Side-chain edits in a nanobody against adenosylcobinamide kinase

The target is adenosylcobinamide kinase: MLVLITGGARSGKSGFAEAYAAELSDTGYYIATSQALDEEMEERIALHRTKRELDQSIFWHTVEEPVALADALQTLDRGVKATGPQVVLVDCLTLWLTNVLLSEEEPEWDKAARHRAAQRAEEAIHGLIESLLKIRHHHVLLVTNEVGSGIVPEYPLGRLYRDLAGIMNRRLAAVCQEVYLVTAGIPVELKRLQKELAAGGTKLAGETAQEHPGPELPSSSQEKGRR

The starting binder is this nanobody, numbered sequentially along its chain: DVQLVESGGGLVQPGGSLRLSCAASGFTFSDYDMGWFRQAPGKEREFIGAIFAWNGFIHYAISERGRFTISRDNSKNTLYLQMNSLRPEDTAVYYCAAGREASLLPILREVYDYWGQGTLVTVSS

Predicted complex (target, then binder):
């Protein structure tokens, strides 16, 4: 099962993702897309795990992989075939995208440099999605930020990042069985909500006068009775 | 009211080490992404690395991986840069910066709201 979890930086999405992972398995892999974790950050992760020991804790195996995420996911999936399903938590795709975009040093971020970076990112997003579709032995929880209004769009690199993040999030949402928006500590599952609204909207659309009146076309193309 | 004050700069021999500090005041330190930049004479300001508020994740410039280490101590409102194996080309003024949403593109100066005045590092025999 593939799950996308999004929200603002301080929305509670990481706490929700960890709680959800603990409901799915007793053990899991935590993929940190940071290039380094300092000793203080490692202690925080350990303290969070210790607090859960009294309830329904999950034991985390931490993996640091800032760039080669698709390869890491495939390696983990192959490594657990004998033990049954586990969970992988990726924290976070927002930083992963940054790492990919900036993975080659550019003396100047001119149009040619931005084009090369865009190609790297598009290939990496494609490879990630293909890898996720091949996962057989894990639930995968993917944490990302909602790309807010904080990026300064006046810079071409900032606009490129925002466009790539939007593409990545839309493609991930399409292949994930569940998509959560976490706001104010409250998770909302968006795909269930979308189905409920479409069912209600289908009733309303079926009553509109916008149907194709002229053609006697028997075509089922009016199925898209849009909504 | 907001201040970022860098310290720990000075003269050091090639191959040596320095630890820079950035003392922060006037804002909630734990809510901000923090970055290190440097500017050599006659050059543009260059990104070194950043550490992010919400998860403590770190991003380094490619050229600085393995020599420099960024850390933060929220109890002291202090950001650190440990620099090892220093070279003459590391001679620069080193700046710390703070931003609330710098994690998306930490190399962009414009995502940082506050800047220190800098501390000079000179690497020379």
């Amino acid at each position: 099962m593939l799950v996308l979890i999004t929200g603002g930086a301080r929305s509670g999405k990481s706490g929700f993702a960890e709680a959800y992972a603990a409901e799915l398995s007793d053990t899991g892999y935590y993929i940190a897309t940071s290039q380094a974790l300092d000793e203080e950050m490692e202690e925080r992760i350990a303290l969070h795990r210790t607090k859960r020991e009294l309830d329904q804790s999950i034991f985390w195996h931490t993996v640091e992989e800032p760039v080669a995420l698709a390869d890491a996911l495939q390696t983990l999936d192959r490594g657990v075939k004998a033990t049954g399903p586990q969970v992988v938590l990726v924290d976070c795709l927002t930083l992963w995208l940054t790492n990919v975009l900036l993975s080659e040093e550019e003396p100047e971020w001119d149009k040619a440099a931005r084009h090369r970076a865009a190609q790297r990112a598009e290939e990496a997003i494609h490879g990630l999605i293909e890898s996720l579709l091949k996962i057989r032995h894990h639930h995968v929880l993917l944490v990302t930020n909602e790309v807010g209004s904080g990026i300064v769009p006046e810079y071409p690199l900032g606009r490129l990042y925002r466009d790539l993040a939007g593409i990545m999030n839309r493609r991930l949402a399409a292949v994930c069985q569940e998509v959560y928006l976490v706001t104010a500590g409250i998770p909302v599952e968006l795909k269930r909500l979308q189905k409920e609204l479409a069912a209600g909207g289908t009733k309303l659309a079926g009553e509109t006068a916008q149907e194709h009146p002229g053609p006697e076309l028997p075509s089922s193309s009016q199925e898209k009775g849009r909504r | 009211d907001v201040q970022l004050v860098e310290s720990g700069g000075g003269l050091v021999q090639p191959g040596g080490s320095l630890r820079l500090s950035c003392a922060a005041s006037g804002f909630t330190f734990s809510d901000y992404d923090m970055g290190w930049f440097r500017q050599a004479p006659g050059k543009e300001r260059e990104f070194i690395g950043a550490i992010f508020a919400w998860n403590g994740f770190i991003h380094y410039a490619i050229s600085e991986r393995g020599r420099f280490t960024i850390s933060r101590d929220n109890s002291k409102n202090t950001l650190y840069l440990q620099m090892n194996s220093l070279r003459p080309e590391d001679t620069a003024v080193y700046y710390c910066a703070a931003g609330r949403e710098a994690s998306l593109l930490p190399i962009l100066r414009e995502v940082y709201d506050y800047w220190g005045q800098g501390t000079l590092v000179t690497v020379s025999s």

Every structure and outcome here is a computer prediction, not a laboratory measurement.

Tyrosine in place of the binder's Asn55, with leucine in place of Ile58, would impair recognition of the target. True? True, predicted recognition suffers. Both sit in the CDR2 loop, where Asn55 grazes the target's Met41, while Ile58 rests on Ala36 and hydrogen-bonds through its backbone to Ser34 and Gln35. The variant has no reliable placement on the target, so its contacts cannot explain the loss.

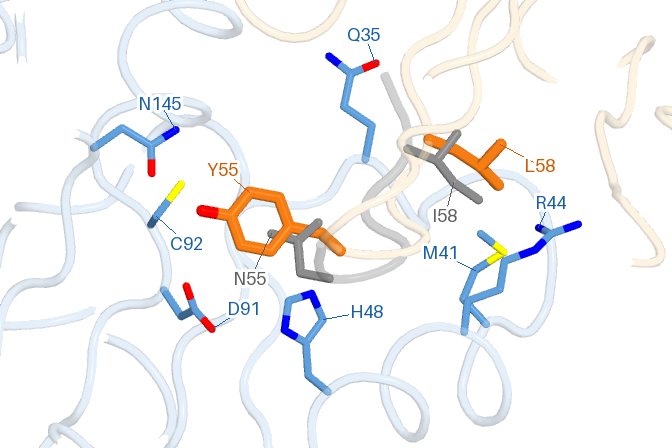
Tyrosine in place of Asn55 and leucine in place of Ile58, with old side chains gray, new ones orange, and target residues including Gln35, Met41 and Asp91 blue. Throughout, dashed lines are the polar contacts of just the one model drawn; only those that persist from model to model count as bonds in the text.

Does threonine in place of Ile58, with leucine in place of Ile107, weaken predicted binding? Yes, it does. In the starting design, Ile107 of the CDR3 loop lies against the target's Leu102 and Trp109. The edits reshape that hydrophobic side chain and make position 58 more polar, but the resulting complex is uncertain, and either could be responsible.

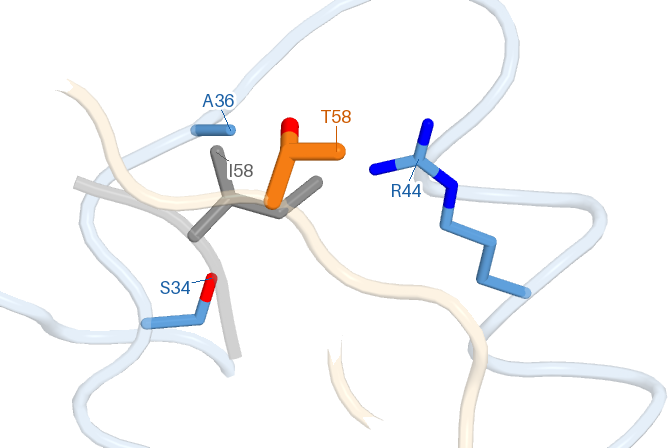
Threonine in place of Ile58, with the target's Ser34, Ala36 and Arg44.

Does tyrosine in place of Asp31 tighten or loosen the modelled complex? Neither; it is about the same. Asp31, in CDR1, forms a salt bridge with the target's Arg10, which tyrosine only brushes. That charge pair appears dispensable, and the starting design remains the running best.

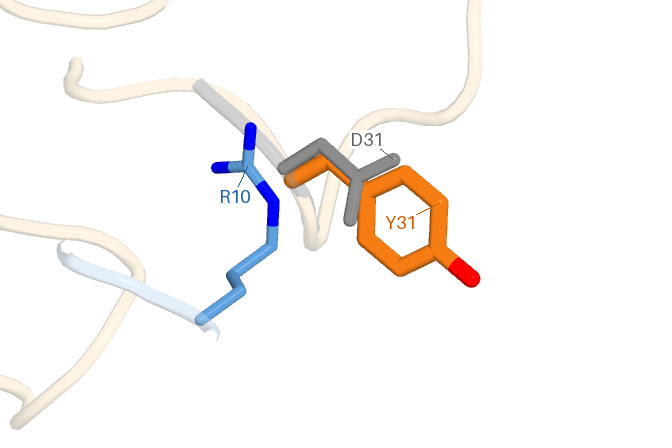
Tyrosine in place of Asp31, with the target's Arg10.

Would tyrosine in place of Arg100 hurt how this binder sticks to the target? Yes, it is predicted to hurt. This CDR3 arginine sits near the target's Arg10, so removing a positive charge might seem helpful. Yet the variant finds no convincing position. The contacts do not explain why, though arginine may support the loop's shape.

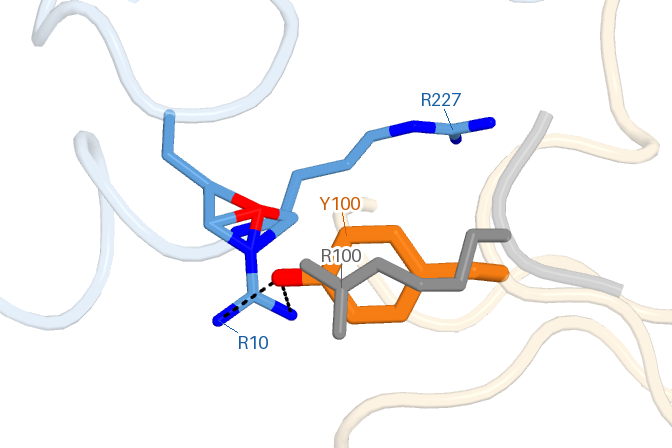
Tyrosine in place of Arg100, with the target's Arg10 and Arg227.

Glycine in place of Asn55, with threonine in place of Ile58, would impair recognition. True? True, and the predicted loss is large. The binder gives up side chains that touch the target's Met41 and Ala36, and no dependable complex emerges. Glycine may make CDR2 too flexible, although this pairing cannot isolate its effect.

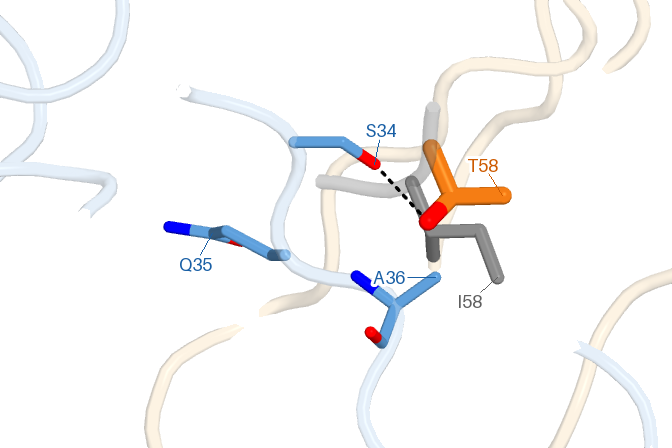
Threonine in place of Ile58, with the target's Ser34, Gln35 and Ala36.

Does alanine in place of Leu104 weaken binding? No, it strengthens predicted binding, and this variant becomes the running best. Like leucine, alanine at this CDR3 position touches the target's Tyr161 and hydrogen-bonds through its backbone to Thr98. The binder's neighbouring Ser103 gains its own backbone bond to Thr98, suggesting that the loop settles more comfortably without the leucine.

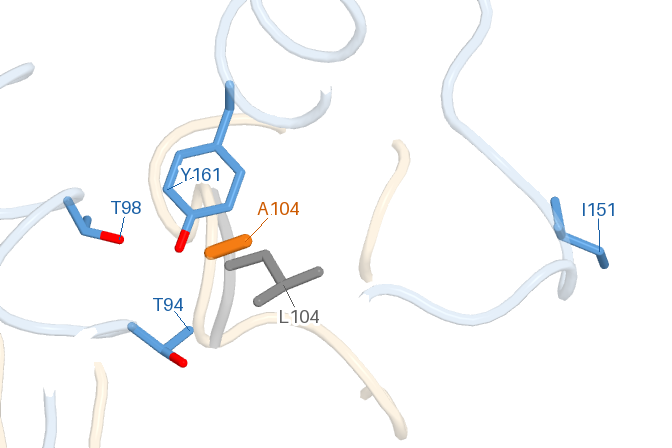
Alanine in place of Leu104, with the target's Thr94, Thr98, Ile151 and Tyr161.

In the model, does threonine in place of Ile58, with tyrosine in place of Ala104, tighten or loosen the complex? It tightens it, and both edits carry forward. Thr58 loses the packing against the target's Ala36 but keeps the backbone bonds to Ser34 and Gln35, and its hydroxyl adds hydrogen bonds to both. Tyr104 retains the contacts with the target's Thr98 and Tyr161, while the binder's Asn55 gains a hydrogen bond to the target's Asp91. Threonine seems suited to this polar loop, but it also appears in losing pairs, so any benefit may depend on its companions.

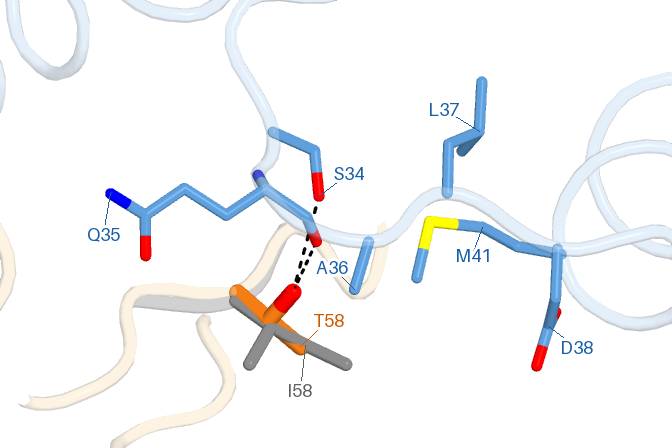
Threonine in place of Ile58, with target residues including Ser34, Gln35 and Ala36.

Would leucine in place of Tyr104, with serine in place of Glu110, hurt the binder's hold? Yes, it is predicted to hurt badly. Leu104 still meets the target's Thr98 and Tyr161. Further along CDR3, Ser110 touches the target's Tyr155 but lacks glutamate's hydrogen bond to it, and the bond from Asn55 to the target's Asp91 also disappears. Those losses may contribute, as may the return of leucine, which already ranks below alanine here.

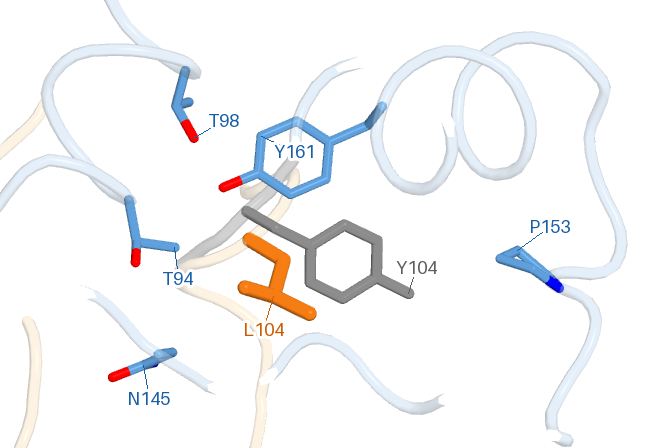
Leucine in place of Tyr104, with target residues including Thr94, Thr98 and Tyr161.

Isoleucine in place of Phe52, with glycine in place of the binder's Ser103, would impair recognition. True? True, predicted recognition falls sharply. In the running best, Phe52 of CDR2 leans on the target's Leu95, and Ser103 bonds through its backbone to Thr98. The variant cannot be placed with confidence. A missing aromatic ring and a floppier CDR3 are both plausible causes.

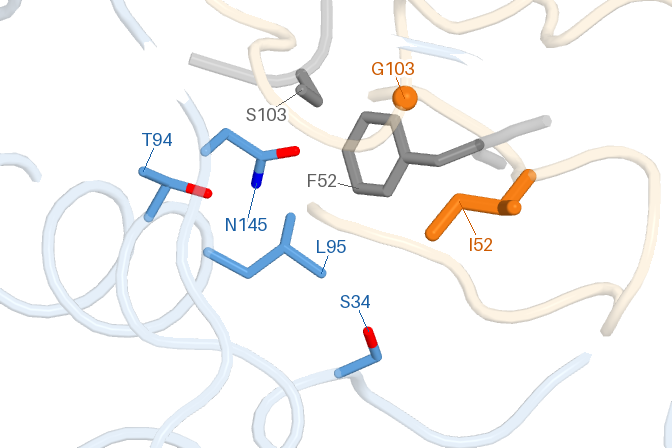
Isoleucine in place of Phe52 and glycine in place of Ser103, with the target's Ser34, Thr94, Leu95 and Asn145.

Does serine in place of Phe57, with asparagine in place of Pro106, weaken predicted binding? Yes, greatly. Phe57 of CDR2 nestles among the target's Tyr30, Ala32, Ser34, Met41, Asp91 and Leu95, while Pro106 of CDR3 rests on Thr98. Small polar replacements probably sacrifice both packing and loop rigidity, though there is no trustworthy structure to confirm it.

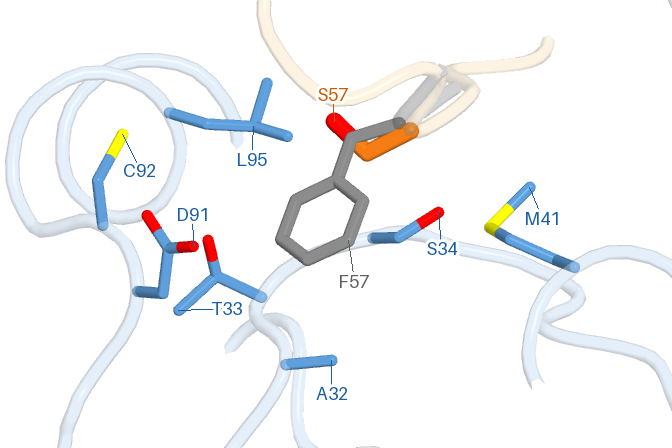
Serine in place of Phe57, laid onto the earlier design's pose, with target residues including Ala32, Asp91 and Leu95.

Does threonine in place of Phe57, with phenylalanine in place of Leu105, tighten or loosen the computed complex? It loosens it considerably, leaving the binder's position unresolved. Threonine probably cannot fill the space that Phe57 occupies, and a ring at CDR3 position 105 may crowd the target's Leu157 and Tyr161, where leucine fits. The trial cannot separate these effects.

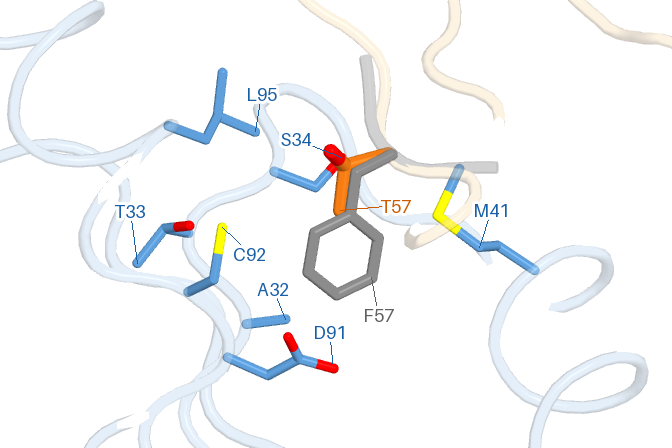
Threonine in place of Phe57, laid onto the earlier design's pose, with target residues including Ser34, Met41 and Leu95.

Would tyrosine in place of Phe57 hurt how the binder sticks? Yes, it is expected to hurt. The ring keeps much of its packing, and the new hydroxyl bonds to the target's Tyr30 and the backbone of Asp91. Elsewhere, however, the binder's Asp31 loses contact with Arg10, and its Asn55 and Ser103 lose their bonds to the target's Asp91 and Thr98. Accommodating the hydroxyl may shift the binder enough to cost more than it gains.

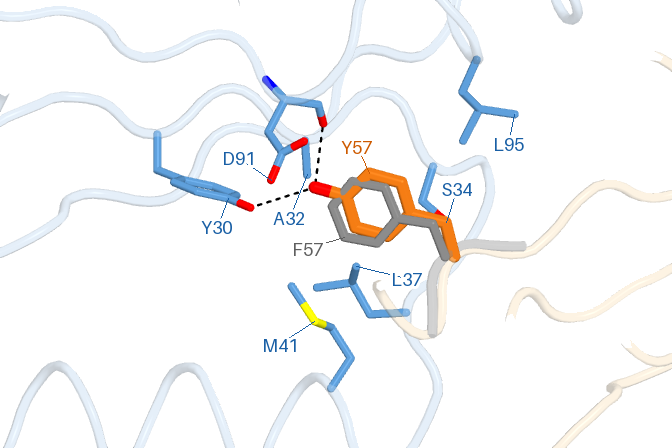
Tyrosine in place of Phe57, with target residues including Tyr30, Asp91 and Leu95.

Glycine in place of Leu105 would impair recognition. True? True, the predicted damage is severe. Leu105 lies against the target's Leu157 and Tyr161, and with glycine there is no credible bound arrangement. This edit stands alone, so the loss belongs to position 105, probably through lost hydrophobic packing, added flexibility or both.

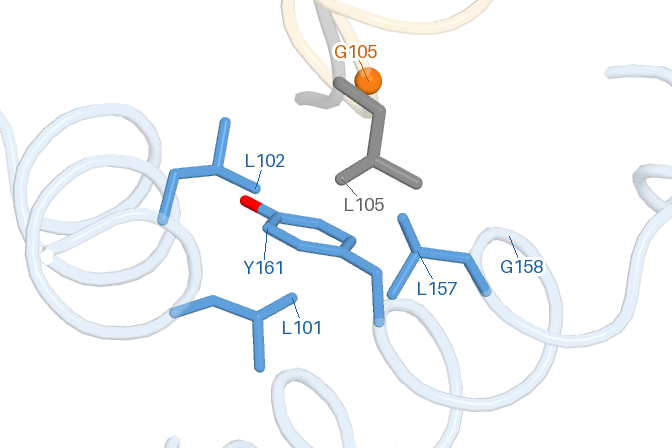
Glycine in place of Leu105, laid onto the earlier design's pose, with target residues including Leu101, Leu157 and Tyr161.

Does tyrosine in place of Trp54, with glutamate in place of Asn55, weaken binding? No, predicted binding strengthens, and both CDR2 edits join the running best. Tyr54 keeps tryptophan's packing against the target's Asp91 and Cys92 and adds hydrogen bonds to Ser14 and Asp91. Glu55 trades asparagine's bond to Asp91 for a salt bridge with the target's Arg49, although its negative charge remains close to Asp91. The binder's Arg100 no longer sits close to the target's Arg10, while Glu110 loses its hydrogen bond to Tyr155. The gains apparently outweigh the costs, but neither edit can claim sole credit.

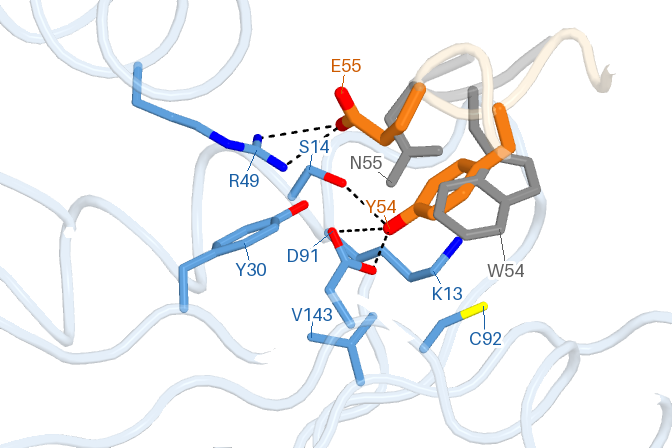
Tyrosine in place of Trp54 and glutamate in place of Asn55, with target residues including Ser14, Arg49, Asp91 and Cys92.

In the model, does leucine in place of the binder's Ser103 tighten or loosen the complex? It tightens it, and the edit is kept. The backbone bond to the target's Thr98 survives, and the larger side chain now reaches Thr94 and Leu95, plausibly burying more hydrophobic surface. The binder's Pro106 also gains contact with the target's Leu102, and its framework residue Ile62 with the target's own Ser103.

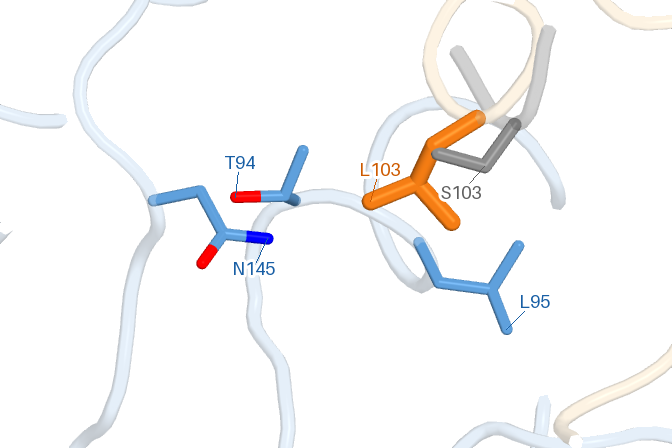
Leucine in place of the binder's Ser103, with the target's Thr94, Leu95 and Asn145.

Would isoleucine in place of Phe52, with lysine in place of Glu101, hurt the binder's grip? Yes, it is predicted to hurt a great deal. Ile52 loses phenylalanine's contact with the target's Leu95 and finds no stable substitute. In CDR3, Lys101 presses on the target's Ile151, which glutamate only skims, but the binder's Tyr60 and Pro106 let go of the target's Ala36 and Leu102. Both trials containing Ile52 fare badly, which casts suspicion on it, though the charge reversal could also matter.

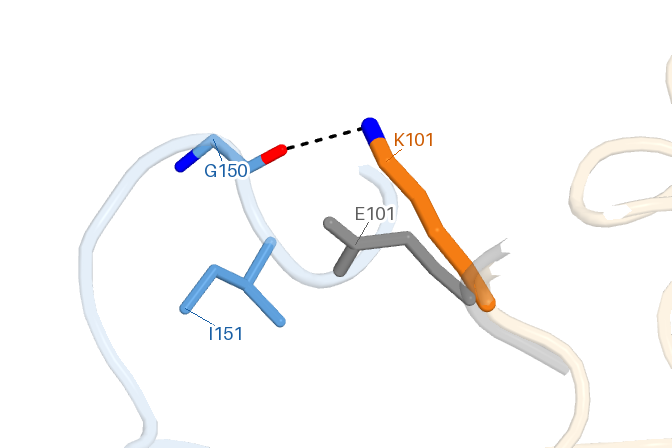
Lysine in place of Glu101, with the target's Gly150 and Ile151.

Phenylalanine in place of Pro106 would impair recognition. True? True, predicted recognition is far poorer. Proline fits against the target's Thr98 and Leu102, whereas the variant has no well-defined position on the target. Phenylalanine may be too bulky here, or CDR3 may need proline's constrained backbone.

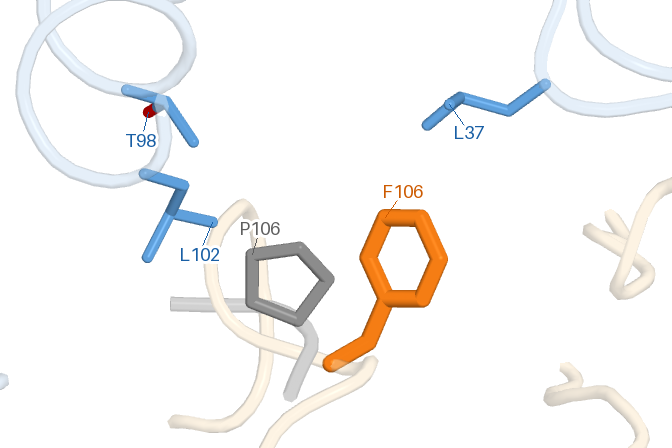
Phenylalanine in place of Pro106, with the target's Leu37, Thr98 and Leu102.

The best design overall carries Tyr54, Glu55, Thr58, Leu103 and Tyr104. It ranks far above the start and has a confidently predicted interface. Its sequence is: DVQLVESGGGLVQPGGSLRLSCAASGFTFSDYDMGWFRQAPGKEREFIGAIFAYEGFTHYAISERGRFTISRDNSKNTLYLQMNSLRPEDTAVYYCAAGREALYLPILREVYDYWGQGTLVTVSS

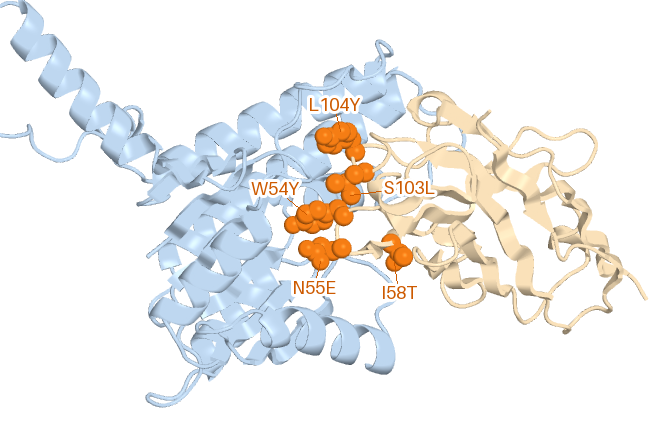
The whole final complex, with the target pale blue, the binder pale orange, and side chains that differ from the start shown as orange spheres.

Against this target, the predictions favor a CDR2 that combines aromatic packing with well-placed polar groups. Phenylalanine is preferred at binder position 57, and probably at 52, both against the target's Leu95. Tyr54 and Glu55 work as a pair, reaching the target's Ser14, Arg49 and Asp91. Position 58 holds the target's Ser34 and Gln35 through its backbone, and threonine adds side-chain bonds there, though it wins only in designs that also carry Tyr104.

In CDR3, the predictions favor a largely hydrophobic stretch with backbone bonds to the target's Thr98. That means leucine at 103 against the target's Thr94 and Leu95, tyrosine or alanine at 104 against Tyr161, leucine at 105 against Leu157 and Tyr161, and proline at 106 against Thr98 and Leu102. The binder's Ile107 extends this surface to the target's Trp109.

The clearest edits to avoid are glycine at 105, phenylalanine at 106, and tyrosine at 57 or 100, since each loses on its own. Small polar residues at 57, isoleucine at 52 and serine at 110 are suspect from paired edits only. The salt bridge from Asp31 appears optional, and a new hydrogen bond seems worthwhile only when the rest of the interface can accommodate it.